The target was the trans-acting enoyl reductase from Fusarium oxysporum.

Target sequence: MSTPTDEITILGTTGWTATICAEHIAKTFPTNTRWCMAGLSAAKLEALRRDLRAINPDRLEPDTYVIPQLDGEGLDPLVKNTEVLINGIGPYHRHGTPVVEACTRNGTHYLDFSTETA

Starting minibinder sequence: SEEFLRERRPEVEEMIERAYRELGEDPESQAVKRLLERILYHMLDIMEEHGIEMVIRLIPFPKN

All structures and binding outcomes described here were computed by a model, and none was measured.

## Design 1: position 42

H42N: a better binder, by prediction. In the binder's second helix, His42 had touched the target's Cys21, His24, Ile25 and Phe29, hydrogen-bonding to His24 and the Cys21 backbone. The smaller Asn42 kept only Phe29, while the binder's Ile46 reached the target's Ile20. The ring may have fitted awkwardly despite its contacts. This design became the parent.

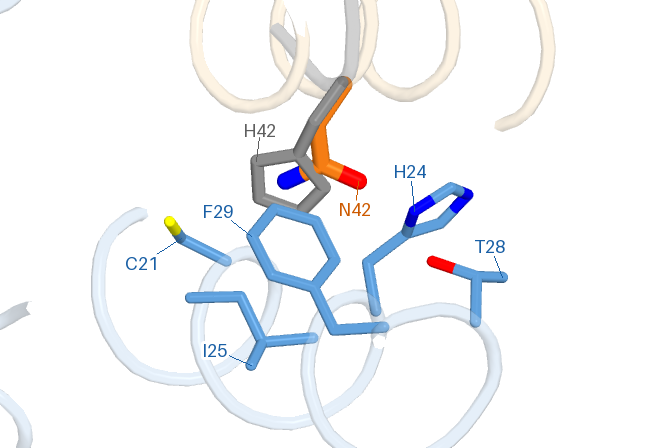
H42N near the target's Cys21, His24, Ile25 and Phe29, with the old side chain gray, the new one orange and target residues blue. Each close-up shows one of several predicted models, with close polar atoms joined by dashes; a bond that most other predictions lack is treated as absent in the text.

## Design 2: position 50

The H50Y form was predicted to grip the target about as tightly as the parent. Histidine and tyrosine at this helical position both rested against the target's Ile20, suggesting that either ring could cover it. The swap was not kept.

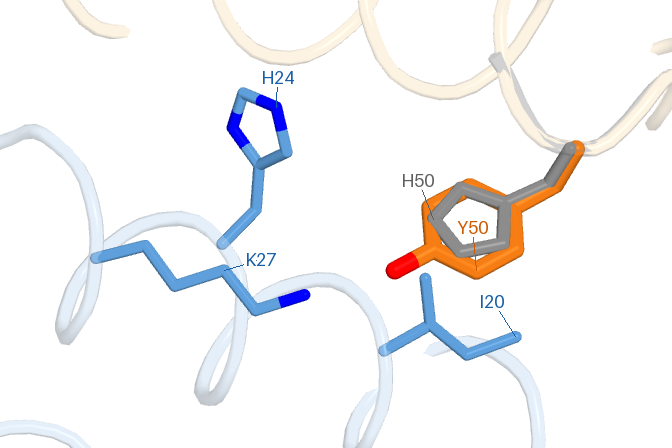
H50Y beside the target's Ile20 and His24.

## Design 3: position 60

With P60L in the binder, predicted affinity rose. Pro60, in the loop after the binder's strand, had only grazed the target's His109, whereas Leu60 lay against it. The longer hydrophobic side chain probably covered that ring better, although the binder's Val32 lost its own contact there. This design became the parent.

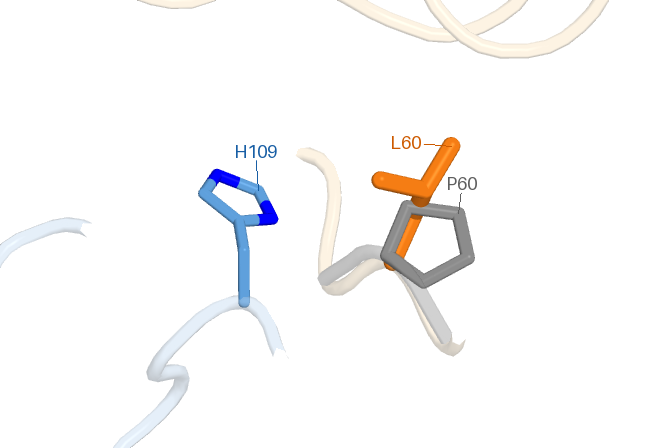
P60L next to the target's His109.

## Design 4: positions 53 and 58

The predicted affinity for E53H+L58S was essentially unaltered. In a binder loop, His53 removed the like-charge pairing of Glu53 with the target's Glu116 and formed a backbone hydrogen bond to it. On the strand, Ser58 largely gave up the contact of Leu58 with the target's Leu111. A gain and a loss may have cancelled, or both may have been minor. Neither swap was kept.

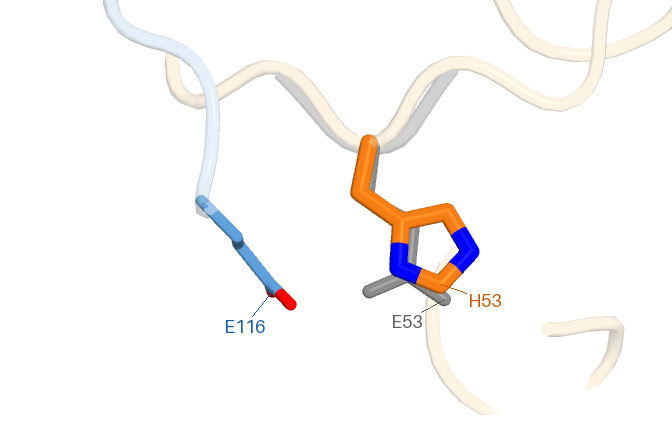
E53H beside the target's Glu116.

## Design 5: position 42

N42H: a worse binder in the model. Restoring histidine brought back contacts with the target's His24 and Ile25 and the hydrogen bond to the Cys21 backbone. As in the first design, the model preferred asparagine, so a richer set of contacts did not mean a better fit. The parent stayed.

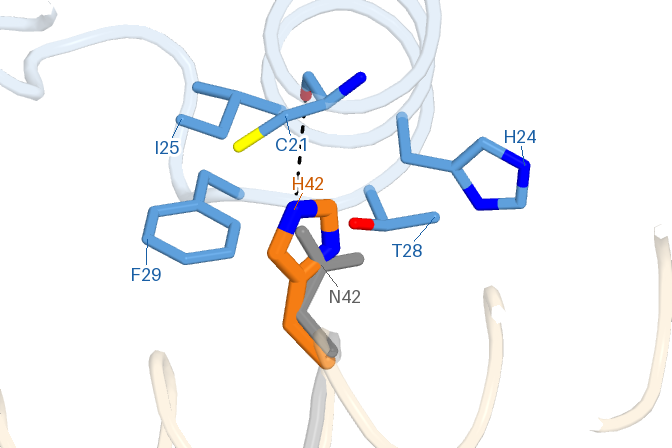
N42H among the target's Cys21, His24, Ile25 and Phe29.

## Design 6: positions 42 and 59

The N42Y+I59Q form was predicted to grip far less tightly. Tyr42 made much the same contacts as histidine had, while the binder lost the Ile46 contact with the target's Ile20 and a His50 hydrogen bond to the target's His24. Gln59 preserved the strand's contact and backbone bond with the target's Tyr110, but put a polar group in place of a hydrophobic one. Crowding at 42 was a plausible cause, though the swaps could not be separated. Both were dropped.

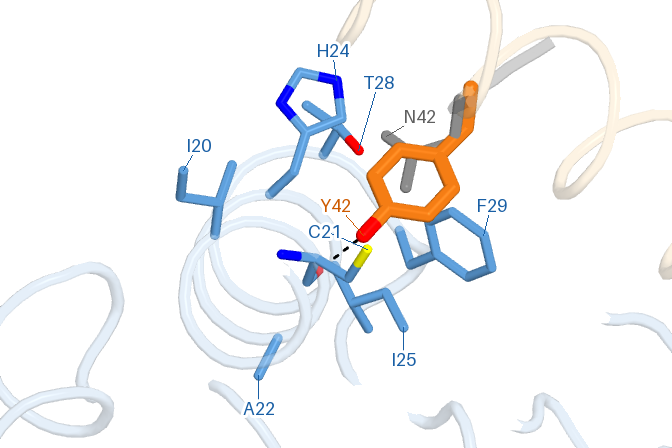
N42Y near the target's Cys21, His24, Ile25 and Phe29.

## Design 7: positions 43 and 55

When M43F+V55R went into the binder, computed affinity rose. In the helix, Met43 had touched only the target's Phe113, while Phe43 also reached Ile86 and Leu111, spanning a hydrophobic patch on the target's strands. Arg55 retained the backbone bond from Val55 to the target's Ser114 and added a salt bridge to Glu116. Either swap could have helped, and both passed into the new parent.

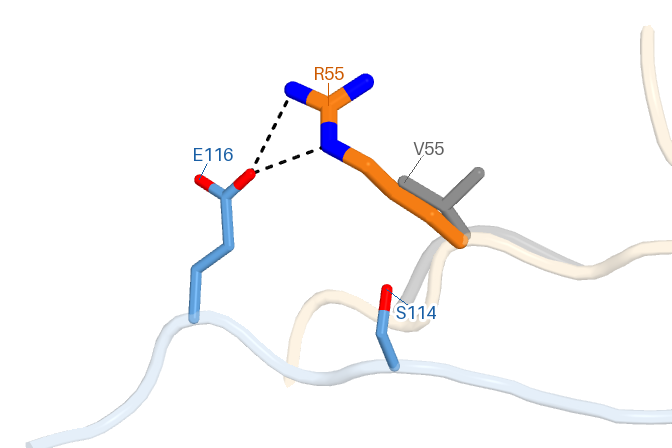
V55R alongside the target's Ser114 and Glu116.

## Design 8: positions 57 and 61

Modelled affinity for R57L+F61K was compromised. Leu57 kept the strand's backbone bond to the target's Asp112 but lost the arginine's salt bridge, and the binder's Arg55 lost its bridge to Glu116. In the following loop, Lys61 still touched the target's Thr104 and Gly107, but not Cys103 or Thr108 as Phe61 had. Lost charge pairing, lost aromatic cover or both could have been responsible. Neither swap was kept.

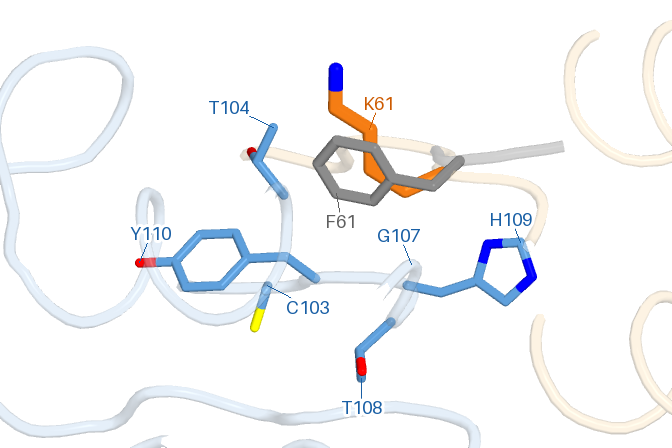
F61K near the target's Cys103, Thr104, Gly107 and Thr108.

## Design 9: position 43

F43I: a weaker predicted binder. Ile43 held on to the target's Leu111 but no longer reached Ile86 or Phe113. Hydrophobicity alone seemed insufficient, since the shorter, branched side chain could not span the patch as the ring did. Phe43 stayed.

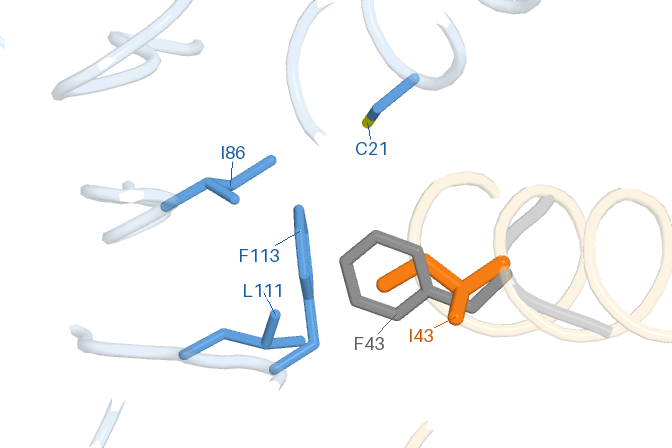
F43I facing the target's Ile86, Leu111 and Phe113.

## Design 10: position 53

The E53N form was expected to hold the target about as tightly as the parent. Asn53 removed the like-charge pairing with the target's Glu116 and gained a backbone bond to it, much as histidine had. The apparent repulsion probably cost little, perhaps because water screened it. Glu53 stayed.

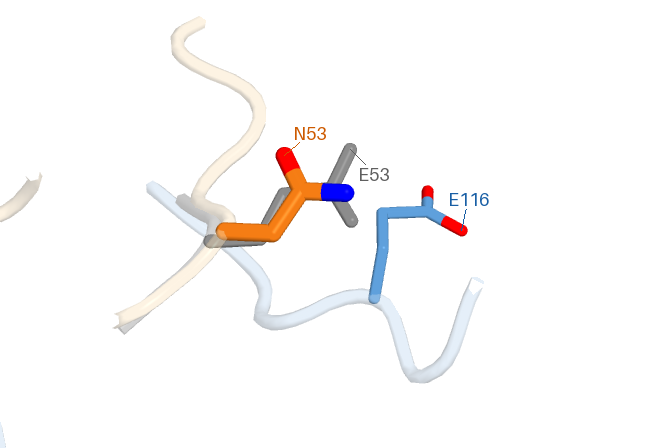
E53N beside the target's Glu116.

## Design 11: position 46

With I46V in the binder's helix, predicted affinity held. Valine touched the same target residues as isoleucine, Ile20, Cys21 and His24, so the extra carbon appeared dispensable. The binder's Arg55 also lost its salt bridge without an evident net penalty. The parent was retained.

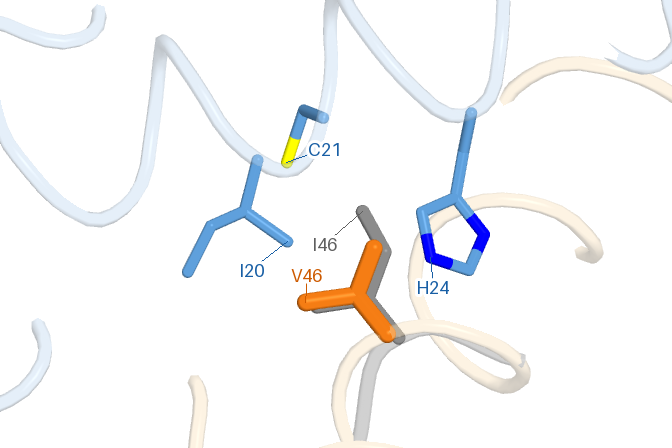
I46V against the target's Ile20, Cys21 and His24.

## Design 12: position 55

Computed affinity for R55Y was about unaltered. Tyr55 kept the backbone bond to the target's Ser114 and traded the salt bridge for uncharged contact with Glu116 and Thr117. A positive charge was therefore not required here. Together with the isoleucine result at 43, this pointed to Phe43 as the likelier source of the gain in design 7, without proving it. Arg55 stayed.

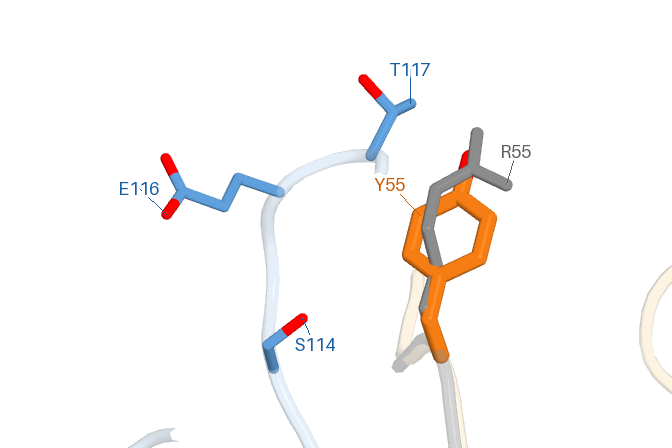
R55Y near the target's Ser114, Glu116 and Thr117.

## Design 13: position 58

L58F: a worse binder, as modelled. Leu58 had sat against the target's Leu111, but the larger Phe58 only brushed it and Tyr110. The binder's Phe43 also lost the target's Ile86, and its Ile39 lost Leu111. Serine had given up the same direct contact in a neutral pair of swaps, so poorly accommodated bulk seemed a likelier cause than that loss. The swap was dropped.

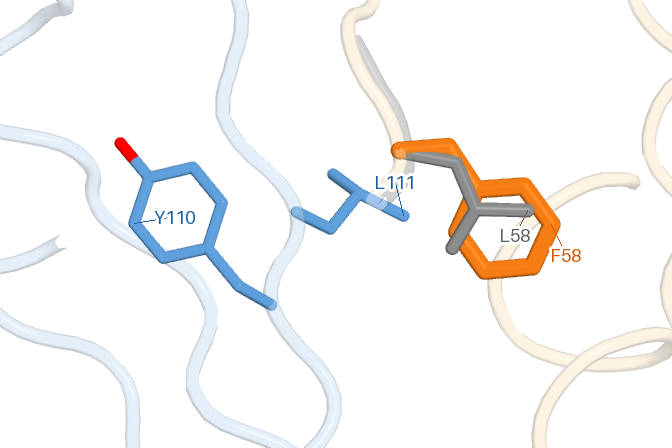
L58F near the target's Tyr110 and Leu111.

## Design 14: position 57

The R57K form was predicted to grip about as tightly as the parent. Lys57 kept the contact and backbone bond with the target's Asp112, but made no salt bridge. The bridge thus looked dispensable, at least with the positive charge retained. This cast some suspicion on F61K in design 8, although leucine at 57 was never tried alone. Arg57 stayed.

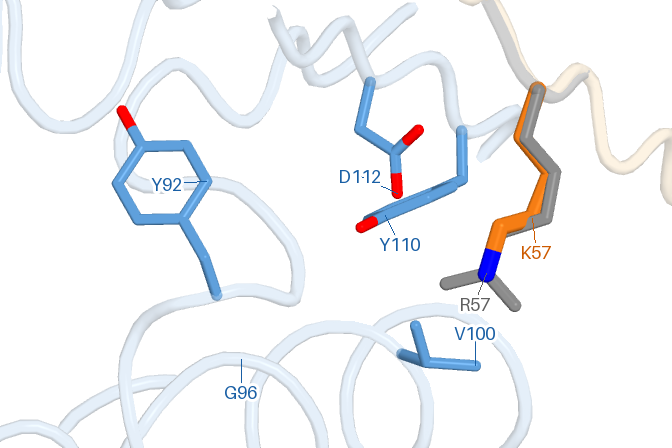
R57K beside the target's Asp112 and Tyr110.

## Design 15: position 39

On putting I39F into the binder, predicted affinity fell. From the helix, Ile39 had nestled among the target's Ile8, Phe29, Val84, Ile86 and Leu111. Phe39 left Ile8 and Val84 and reached toward Cys21, His24, Ile25 and Phe113, while the binder's Leu36 and Asn42 lost their contacts. The ring was probably too large for the original pocket and disturbed its neighbours. Ile39 stayed.

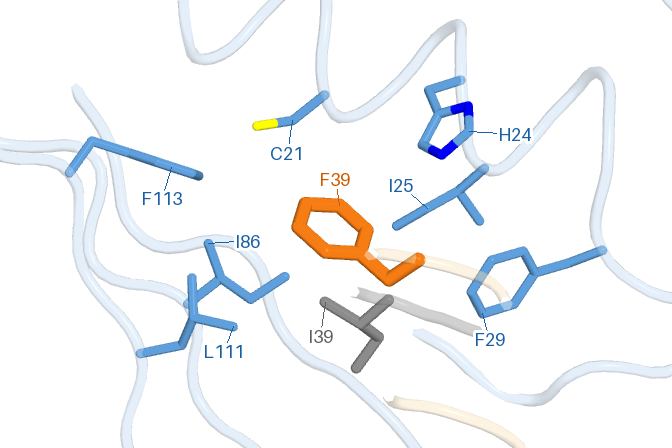
I39F among the target's Ile25, Phe29, Ile86, Leu111 and Phe113.

## Design 16: position 42

Predicted affinity for N42M was roughly unaltered. Met42 gave up the parent's hydrogen bond to the target's His24 and lay along Cys21, His24, Ile25 and Phe29. Neither small size nor polarity was therefore essential. A flexible chain may have adapted where the rigid rings of histidine and tyrosine could not. The swap was not kept.

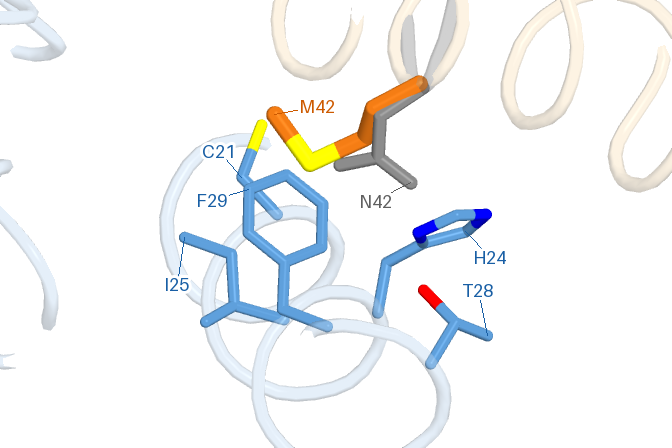
N42M among the target's Cys21, His24, Ile25 and Phe29.

## Design 17: position 23

L23Q: a far worse binder, by prediction. In this binder loop, leucine and glutamine both made only glancing contact with the target's His109, and the small shifts elsewhere did not explain so large a loss. Leu23 may have supported the binder's own fold. The swap was dropped.

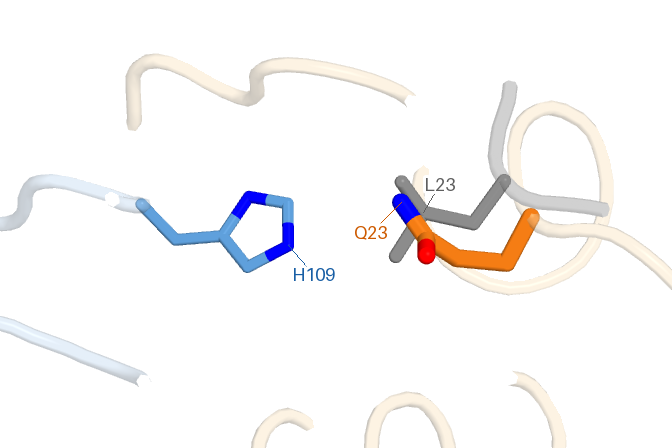
L23Q near the target's His109.

## What the predictions favored

The best overall was design 7, carrying H42N+M43F+V55R+P60L. It was predicted to bind far better than the start, with a confidently modelled interface.

Final sequence: SEEFLRERRPEVEEMIERAYRELGEDPESQAVKRLLERILYNFLDIMEEHGIEMRIRLILFPKN

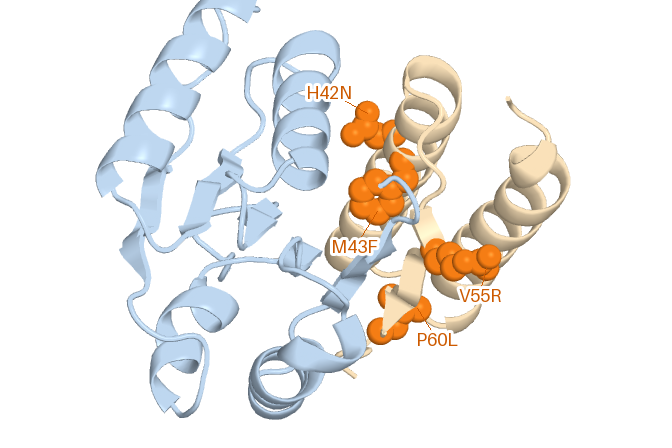
The final complex, with the target pale blue, the binder pale orange and side chains that differ from the start as orange spheres.

The predictions favored a binder helix that covered the target's hydrophobic patch with carefully sized side chains. Isoleucine suited position 39, against the target's Ile8, Phe29, Val84, Ile86 and Leu111, and phenylalanine suited 43, across Ile86, Leu111 and Phe113. Facing the target's helix, binder position 42 did best with asparagine or methionine, 46 accepted isoleucine or valine, and 50 accepted histidine or tyrosine.

The binder's strand paired through backbone bonds from positions 55, 57 and 59 to the target's Ser114, Asp112 and Tyr110. Individual salt bridges and the charge at binder position 53 seemed to matter little. Beyond the strand, the predictions favored Leu60 against the target's His109 and, less certainly, Phe61 over Cys103 and Thr104.

The choices to avoid, on these predictions, were rings at binder positions 39, 42 and 58, isoleucine in place of Phe43, and glutamine in place of Leu23, even though that residue scarcely met the target.